# Mutations in a nanobody against a DUF3990 domain-containing protein

The target is a DUF3990 domain-containing protein from the Bacillus cereus group.

Target sequence: MKINLYHRASKEKAESIMKNGFRLPDESGRWGKGIYFATTDNWQISSFGDTVIKAVVDSSDILSRKYELIARDYDLDLEEPEGYTHMDEFVTRILRYKGIAIDYENNEYEDIEVCIYDTSVLLGIQILSCG

Starting nanobody, numbered sequentially along the chain: EVQLVESGGGLVQPGGSLTLSCAASGFTISTLALAWYRQAPGKKRELVAGVSTDGDTLYMDSVKGRFTISRDNAKNSVYLQMNSLRAEDTAVYYCAAFSVNRGPGTNEYWGQGTLVTVSS

Predicted starting complex, target first:
Amino acid sequence: MKINLYHRASKEKAESIMKNGFRLPDESGRWGKGIYFATTDNWQISSFGDTVIKAVVDSSDILSRKYELIARDYDLDLEEPEGYTHMDEFVTRILRYKGIAIDYENNEYEDIEVCIYDTSVLLGIQILSCG
Amino acid sequence: EVQLVESGGGLVQPGGSLTLSCAASGFTISTLALAWYRQAPGKKRELVAGVSTDGDTLYMDSVKGRFTISRDNAKNSVYLQMNSLRAEDTAVYYCAAFSVNRGPGTNEYWGQGTLVTVSS
Repeated sequence: MKINLYHRASKEKAESIMKNGFRLPDESGRWGKGIYFATTDNWQISSFGDTVIKAVVDSSDILSRKYELIARDYDLDLEEPEGYTHMDEFVTRILRYKGIAIDYENNEYEDIEVCIYDTSVLLGIQILSCG
Repeated sequence: EVQLVESGGGLVQPGGSLTLSCAASGFTISTLALAWYRQAPGKKRELVAGVSTDGDTLYMDSVKGRFTISRDNAKNSVYLQMNSLRAEDTAVYYCAAFSVNRGPGTNEYWGQGTLVTVSS
């Protein structure tokens, strides 16, 4: 099943992505080294940039988890919001997924955070709008 | 009935060793990823070690070099060899199995746990 993913960036970064594709970062986010998306075009989080990039991924490549289950599975220090150690390695090496989708149950924006660890699964990359 | 049953827990002195076993019944583990988790009193459950369907392994830093996860698909079982045990390894240990097939959601199977106490 195909799902839509939305990424916000500056106009300059979005143009680079359209020309060169997404590149995995050197720095880890909360869920590891990957590209972060939302499942809705949530303009309320526009502080990341004005330009919306849409991509498509097959849901079979993505591990879907509720946040509370991840917090149970890891010894989380909620006051240190750095990435969770080994999440990207566990998901990719042990579970054989290409990304993870995190459901934060009480998200007023009704979107899901998705971290993609392998950019080859991103299809149909296009710019939707500028802010 | 579908279940995972852990065994091999007990009381051991610091520096000692234990082997935990986990037997699956009602399903086969050959297409599943397997892991051991543990939960110490007052703490959230944490990953200890994992093994993929192909035998690739991952260990948390706190146990690397001391613990070894292994799978035996023919016996439908997963094991955790624990060496050089420390007081901080005291916890209830859980066996877990994860579906890696394509589809909505991830099927997770969990055992009831086996207690390991490391104390002099």

All structures and binding outcomes are predictions, and none has been tested by experiment.

Trial 1. Engineered into the starting design, S to N at position 52 and T to V at position 106 tighten predicted binding. In CDR2, N52 still packs on target I94 but trades serine's hydrogen bond to target R96 for one to the backbone of R93. In CDR3, the nonpolar V106 packs against target L63, which threonine only grazes. Binder R45 also gains a salt bridge with target D73. Either mutation could be responsible, and both enter the baseline.

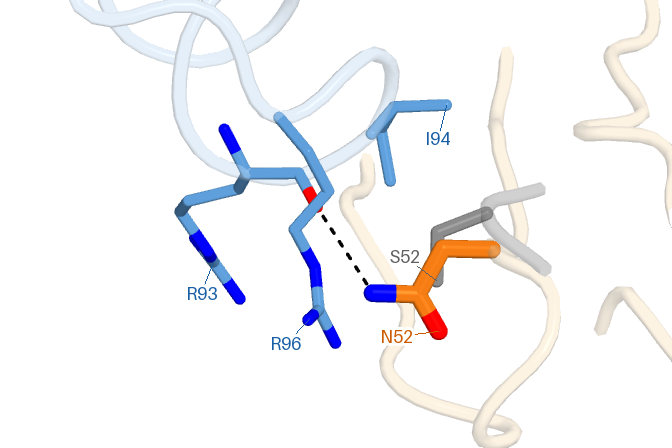
S to N at position 52, with the old side chain gray, the new one orange and target R93, I94 and R96 blue. Each close-up shows one of several predicted models, with close polar atoms joined by dashes; only those that persist from model to model count as bonds in the text.

Trial 2. In silico, L to Y at position 32, G to R at position 103 and V to L at position 106 should lower affinity. Position 32 in CDR1 has no stable target contact with either side chain, position 103 stays peripheral, and L106 keeps the contact with target L63. Binder N101 loses its backbone hydrogen bond to target Y97, but the contacts do not single out a cause. The baseline stands.

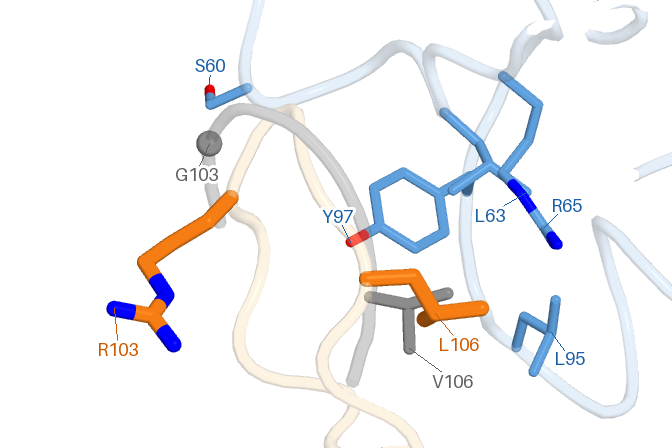
V to L at position 106 and G to R at position 103, with target S60, L63, R65, L95 and Y97.

Trial 3. The variant with G to R at position 103 and G to E at position 105 is predicted to bind less well than the baseline. Binder R103 only brushes target S60 and Y97, while E105 retains glycine's backbone hydrogen bond to target Y97. Hydrogen bonds from binder Y37 to target Y74 and from binder N101 to target Y97 disappear. Neither charged side chain finds a partner that might offset these losses, and the pair is dropped.

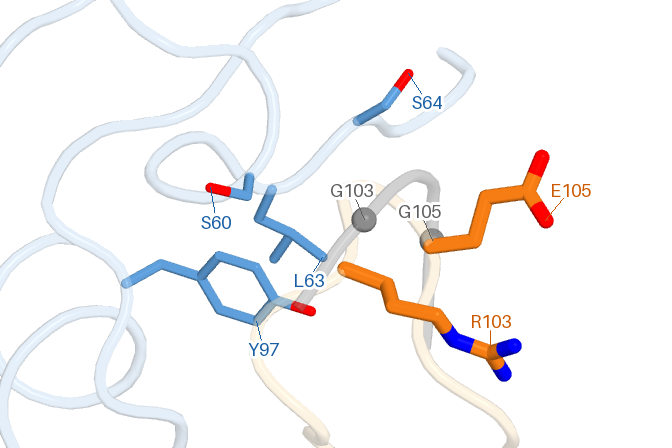
G to R at position 103 and G to E at position 105, with target S60, L63, S64 and Y97.

Trial 4. When F to L at position 98, R to K at position 102 and E to R at position 108 are introduced, the modelled complex is much weaker. Binder F98 spans target F90 and L95, whereas the smaller leucine reaches only F90. Binder K102 loses arginine's salt bridge to target D61, and the charge reversal at 108 replaces a salt bridge to target R65 with hydrogen bonds to the backbone of R72 and D73. The binder also shifts on the target. Any of these changes may contribute, and no mutation is kept.

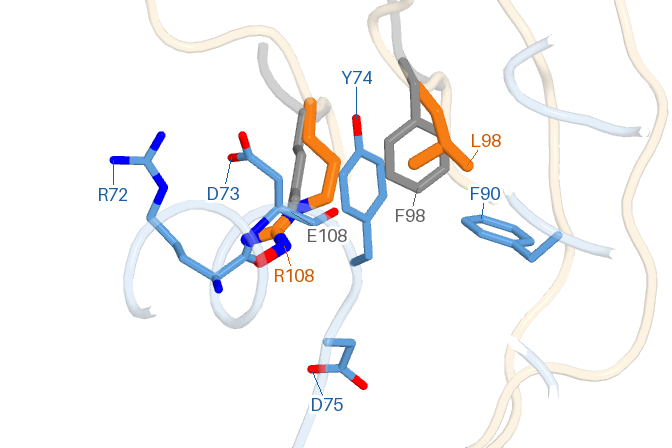
E to R at position 108 and F to L at position 98, with target R72, D73 and F90 and the old binder overlaid on the new pose.

Trial 5. The binder with L to V at position 58 and G to I at position 103 should bind far less avidly than the baseline. In CDR2, L58 rests against target E89, F90 and I94, while G103 hardly meets the target. The shorter valine may fail to cover that helical surface, but the variant cannot be placed reliably, so its contacts are unknown. It is discarded.

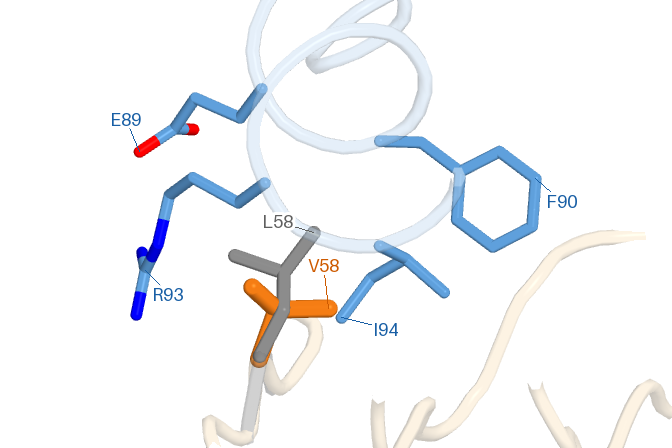
L to V at position 58, overlaid on the earlier pose, with target E89, F90, R93 and I94.

Trial 6. Engineered into the baseline, A to L at position 33 and D to W at position 54 greatly loosen predicted binding. The small binder A33 sits against target I94, and binder D54 pairs with target R96. Leucine may crowd the first site, and tryptophan cannot supply the salt bridge at the second. No dependable binding arrangement emerges, and neither mutation is retained.

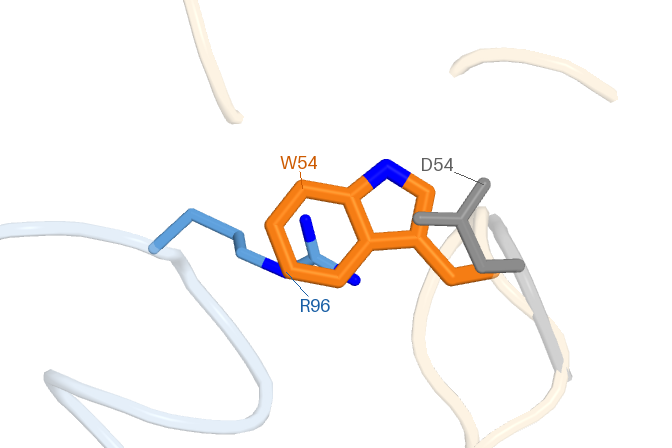
D to W at position 54, overlaid on the earlier pose, with target R96.

Trial 7. In silico, G to R at position 103 and V to L at position 106 should raise affinity. Binder V106 packs only on target L63, while the longer leucine also reaches R65 and L95. This is a plausible source of the gain, since R103 makes only glancing contact, although neither mutation is tested alone. The bond from binder N101 to target Y97 is lost again, so it appears dispensable. Both mutations join the baseline. Trial 2 differs only by Y32, which marks that tyrosine as unfavorable in this background.

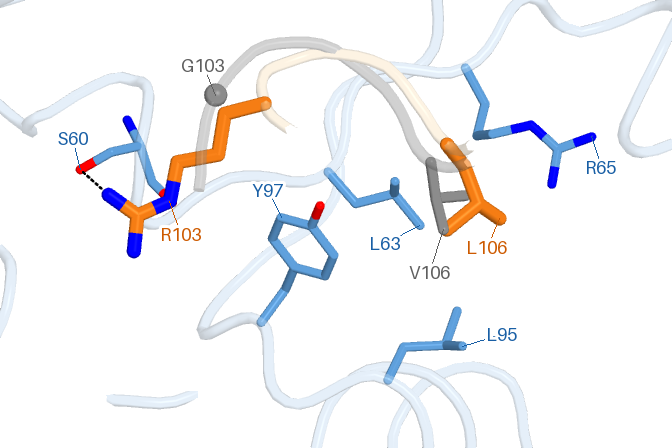
V to L at position 106 and G to R at position 103, with target S60, L63, R65, L95 and Y97.

Trial 8. The variant with N to S at position 52 and R to D at position 103 is predicted to bind less well. Serine again bonds to target R96 in place of the R93 backbone, and D103 has no lasting target contact. Binder R45 loses its salt bridge to target D73, and binder P104 its backbone hydrogen bond to target S64. New contacts, including a salt bridge from binder D56 to target R93, apparently do not compensate. The baseline is unchanged.

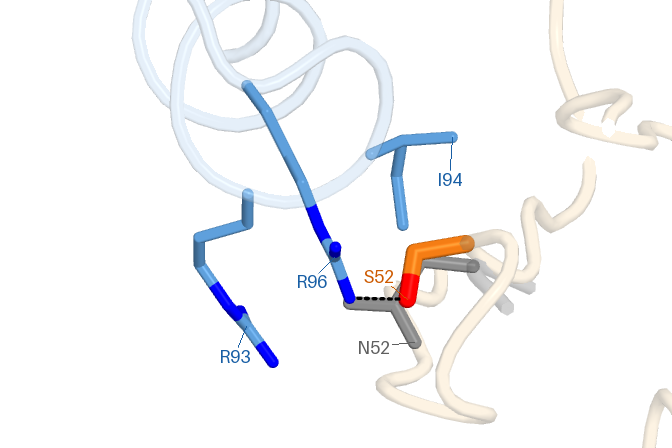
N to S at position 52, with target R93, I94 and R96.

Trial 9. When R to G at position 103, L to T at position 106 and E to D at position 108 are introduced, the computed complex is weaker. The binder moves, and G103 gains a backbone hydrogen bond to target R65. However, T106 gives up leucine's packing on target L63 and L95, and D108 pairs only with target R65, where glutamate also reaches R72. Shorter side chains seem to cover this surface less well, and the variant is set aside.

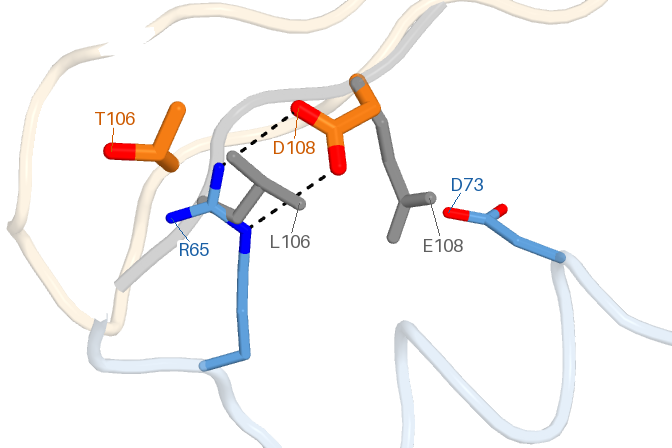
E to D at position 108 and L to T at position 106, with target R65 and D73 and the old binder overlaid on the new pose.

Trial 10. The binder with T to S at position 31, L to Y at position 32 and G to E at position 105 should bind about as avidly as the baseline. Neither CDR1 position engages the target steadily before or after, and E105 only skims target S64. Framework gains, such as a salt bridge from binder K44 to target E82, may balance losses, such as the packing of binder A35 on target F90. The baseline stays.

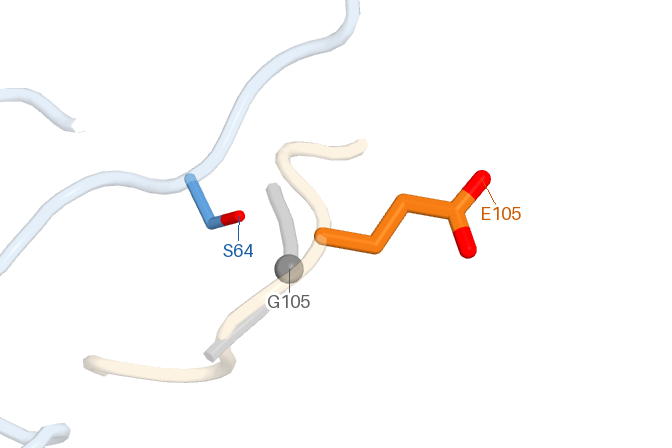
G to E at position 105, with target S64.

Trial 11. Engineered into the baseline, A to Y at position 33 and G to K at position 50 sharply loosen predicted binding. Binder A33 packs against target I94, and G50 in CDR2 lightly touches the same residue. An aromatic ring and a long charged chain probably lack room beside this hydrophobic side chain, although no trustworthy placement is available to confirm it. Both mutations are dropped.

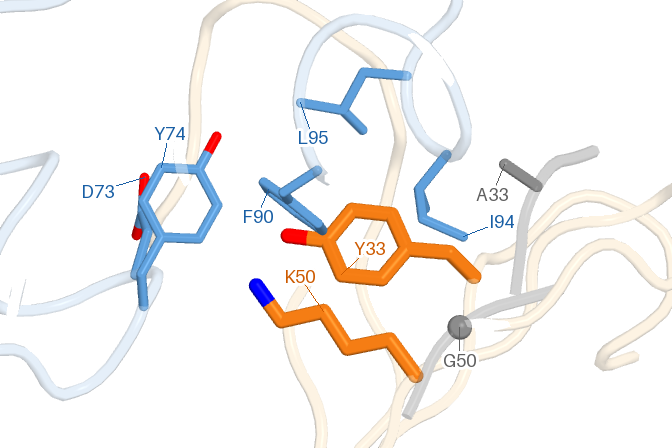
A to Y at position 33 and G to K at position 50, with target D73, Y74, F90, I94 and L95.

Trial 12. In silico, L to P at position 106 and N to F at position 107 should lower affinity. Proline forfeits leucine's contacts with target L63, R65 and L95. Binder F107 picks up the first two, where asparagine has no stable contact, but the backbone bond from binder P104 to target S64 is lost. Proline may distort this stretch of CDR3, and the pair is not kept.

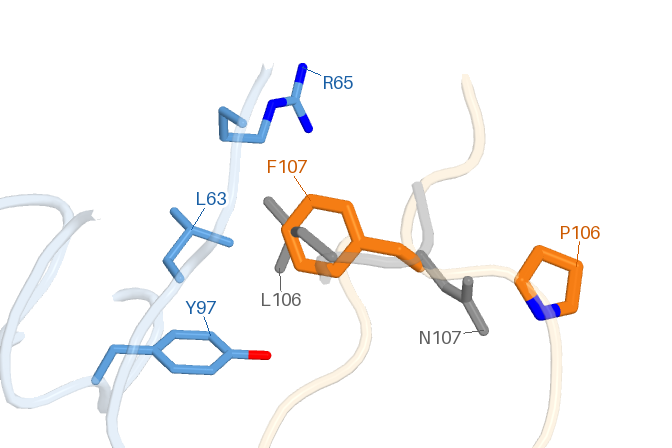
L to P at position 106 and N to F at position 107, with target L63, R65 and Y97 and the old binder overlaid on the new pose.

Trial 13. The variant with L to W at position 34 and D to K at position 54 is predicted to bind far less well. Lysine puts a positive charge where aspartate pairs with target R96. Binder L34 scarcely contacts target I94, so tryptophan might instead disturb the nanobody's own packing. With no reliable model of the complex, both explanations are tentative. The baseline stands.

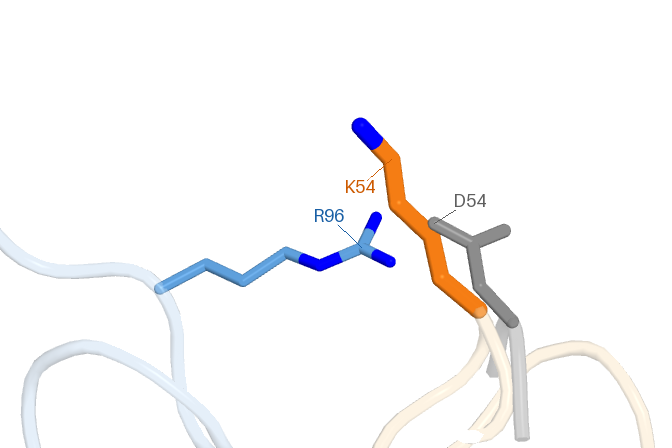
D to K at position 54, overlaid on the earlier pose, with target R96.

Trial 14. When D to S at position 56 and P to N at position 104 are introduced, the predicted complex is much weaker. Binder D56 only grazes target I94, while P104 forms a backbone-to-backbone hydrogen bond with S64 on a target strand. Proline's rigidity may hold CDR3 in shape for that bond, but the variant's placement is uncertain and a role for D56 cannot be excluded. Neither mutation is retained.

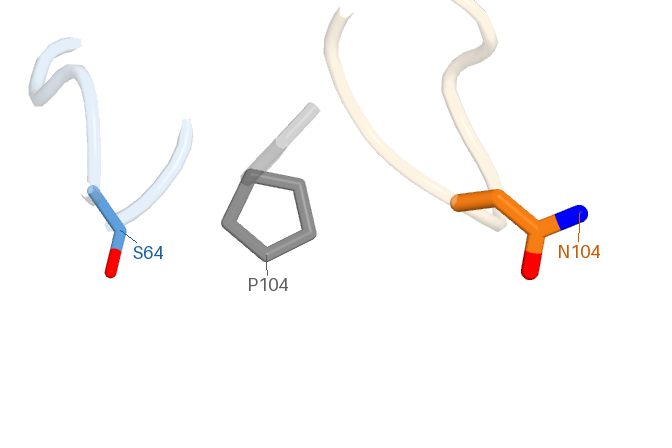
P to N at position 104, overlaid on the earlier pose, with target S64.

Trial 15. The binder with L to Y at position 32, S to L at position 99 and G to E at position 105 should bind more avidly than the baseline. Positions 32 and 99 lack stable target contacts before and after, and E105 merely brushes target S64. Binder P104 gains packing on target S59, while binder V100 and L106 lose it on target L95 and R65, respectively. These contacts do not explain the gain. Comparison with trial 10 suggests an indirect effect of L99, although position 31 also differs. All three mutations are kept.

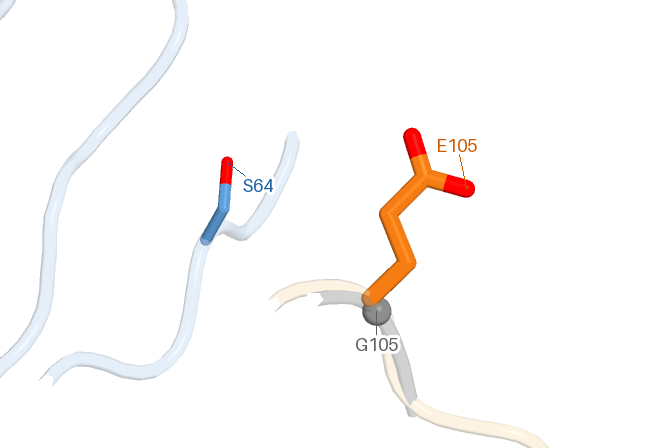
G to E at position 105, with target S64.

The trial 15 design is the best overall, with a confidently modelled interface and far better predicted binding than the start. Its new residues are Y32, N52, L99, R103, E105 and L106.

Final sequence: EVQLVESGGGLVQPGGSLTLSCAASGFTISTYALAWYRQAPGKKRELVAGVNTDGDTLYMDSVKGRFTISRDNAKNSVYLQMNSLRAEDTAVYYCAAFLVNRRPELNEYWGQGTLVTVSS

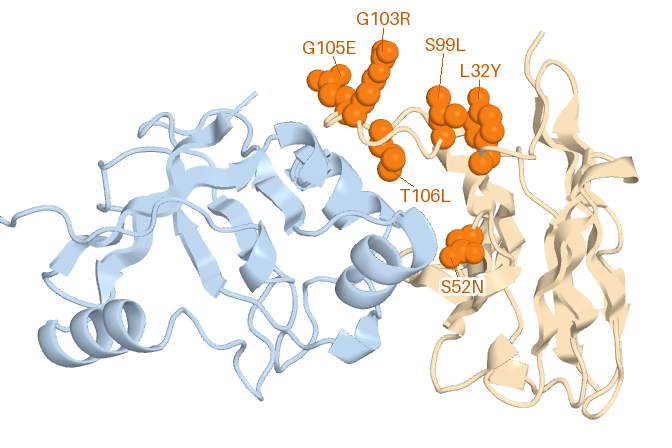
The final complex, with the target pale blue, the binder pale orange and the side chains that differ from the start as orange spheres.

The predictions favor a binder that covers target F90, I94 and L95 with hydrophobic side chains: small A33 and A35, larger L47 and L58, and aromatic F98. In CDR3, they favor leucine at 106 to span target L63 and L95, and proline at 104 beside the backbone of target S64. Polar contacts complete the interface, with binder N52 bonding to the backbone of target R93, acidic D54 pairing with target R96, and the long acidic E108 reaching target R65 and R72. Framework Y37, K44, R45 and W110 cover target R72 to D75.

The predictions disfavor variants that add bulk at binder positions 33 and 50, remove the negative charge at 54 or 108, shorten the side chains at 58, 98, 106 or 108, remove proline from 104 or introduce it at 106. Because every trial combines mutations, these single-position preferences remain inferences.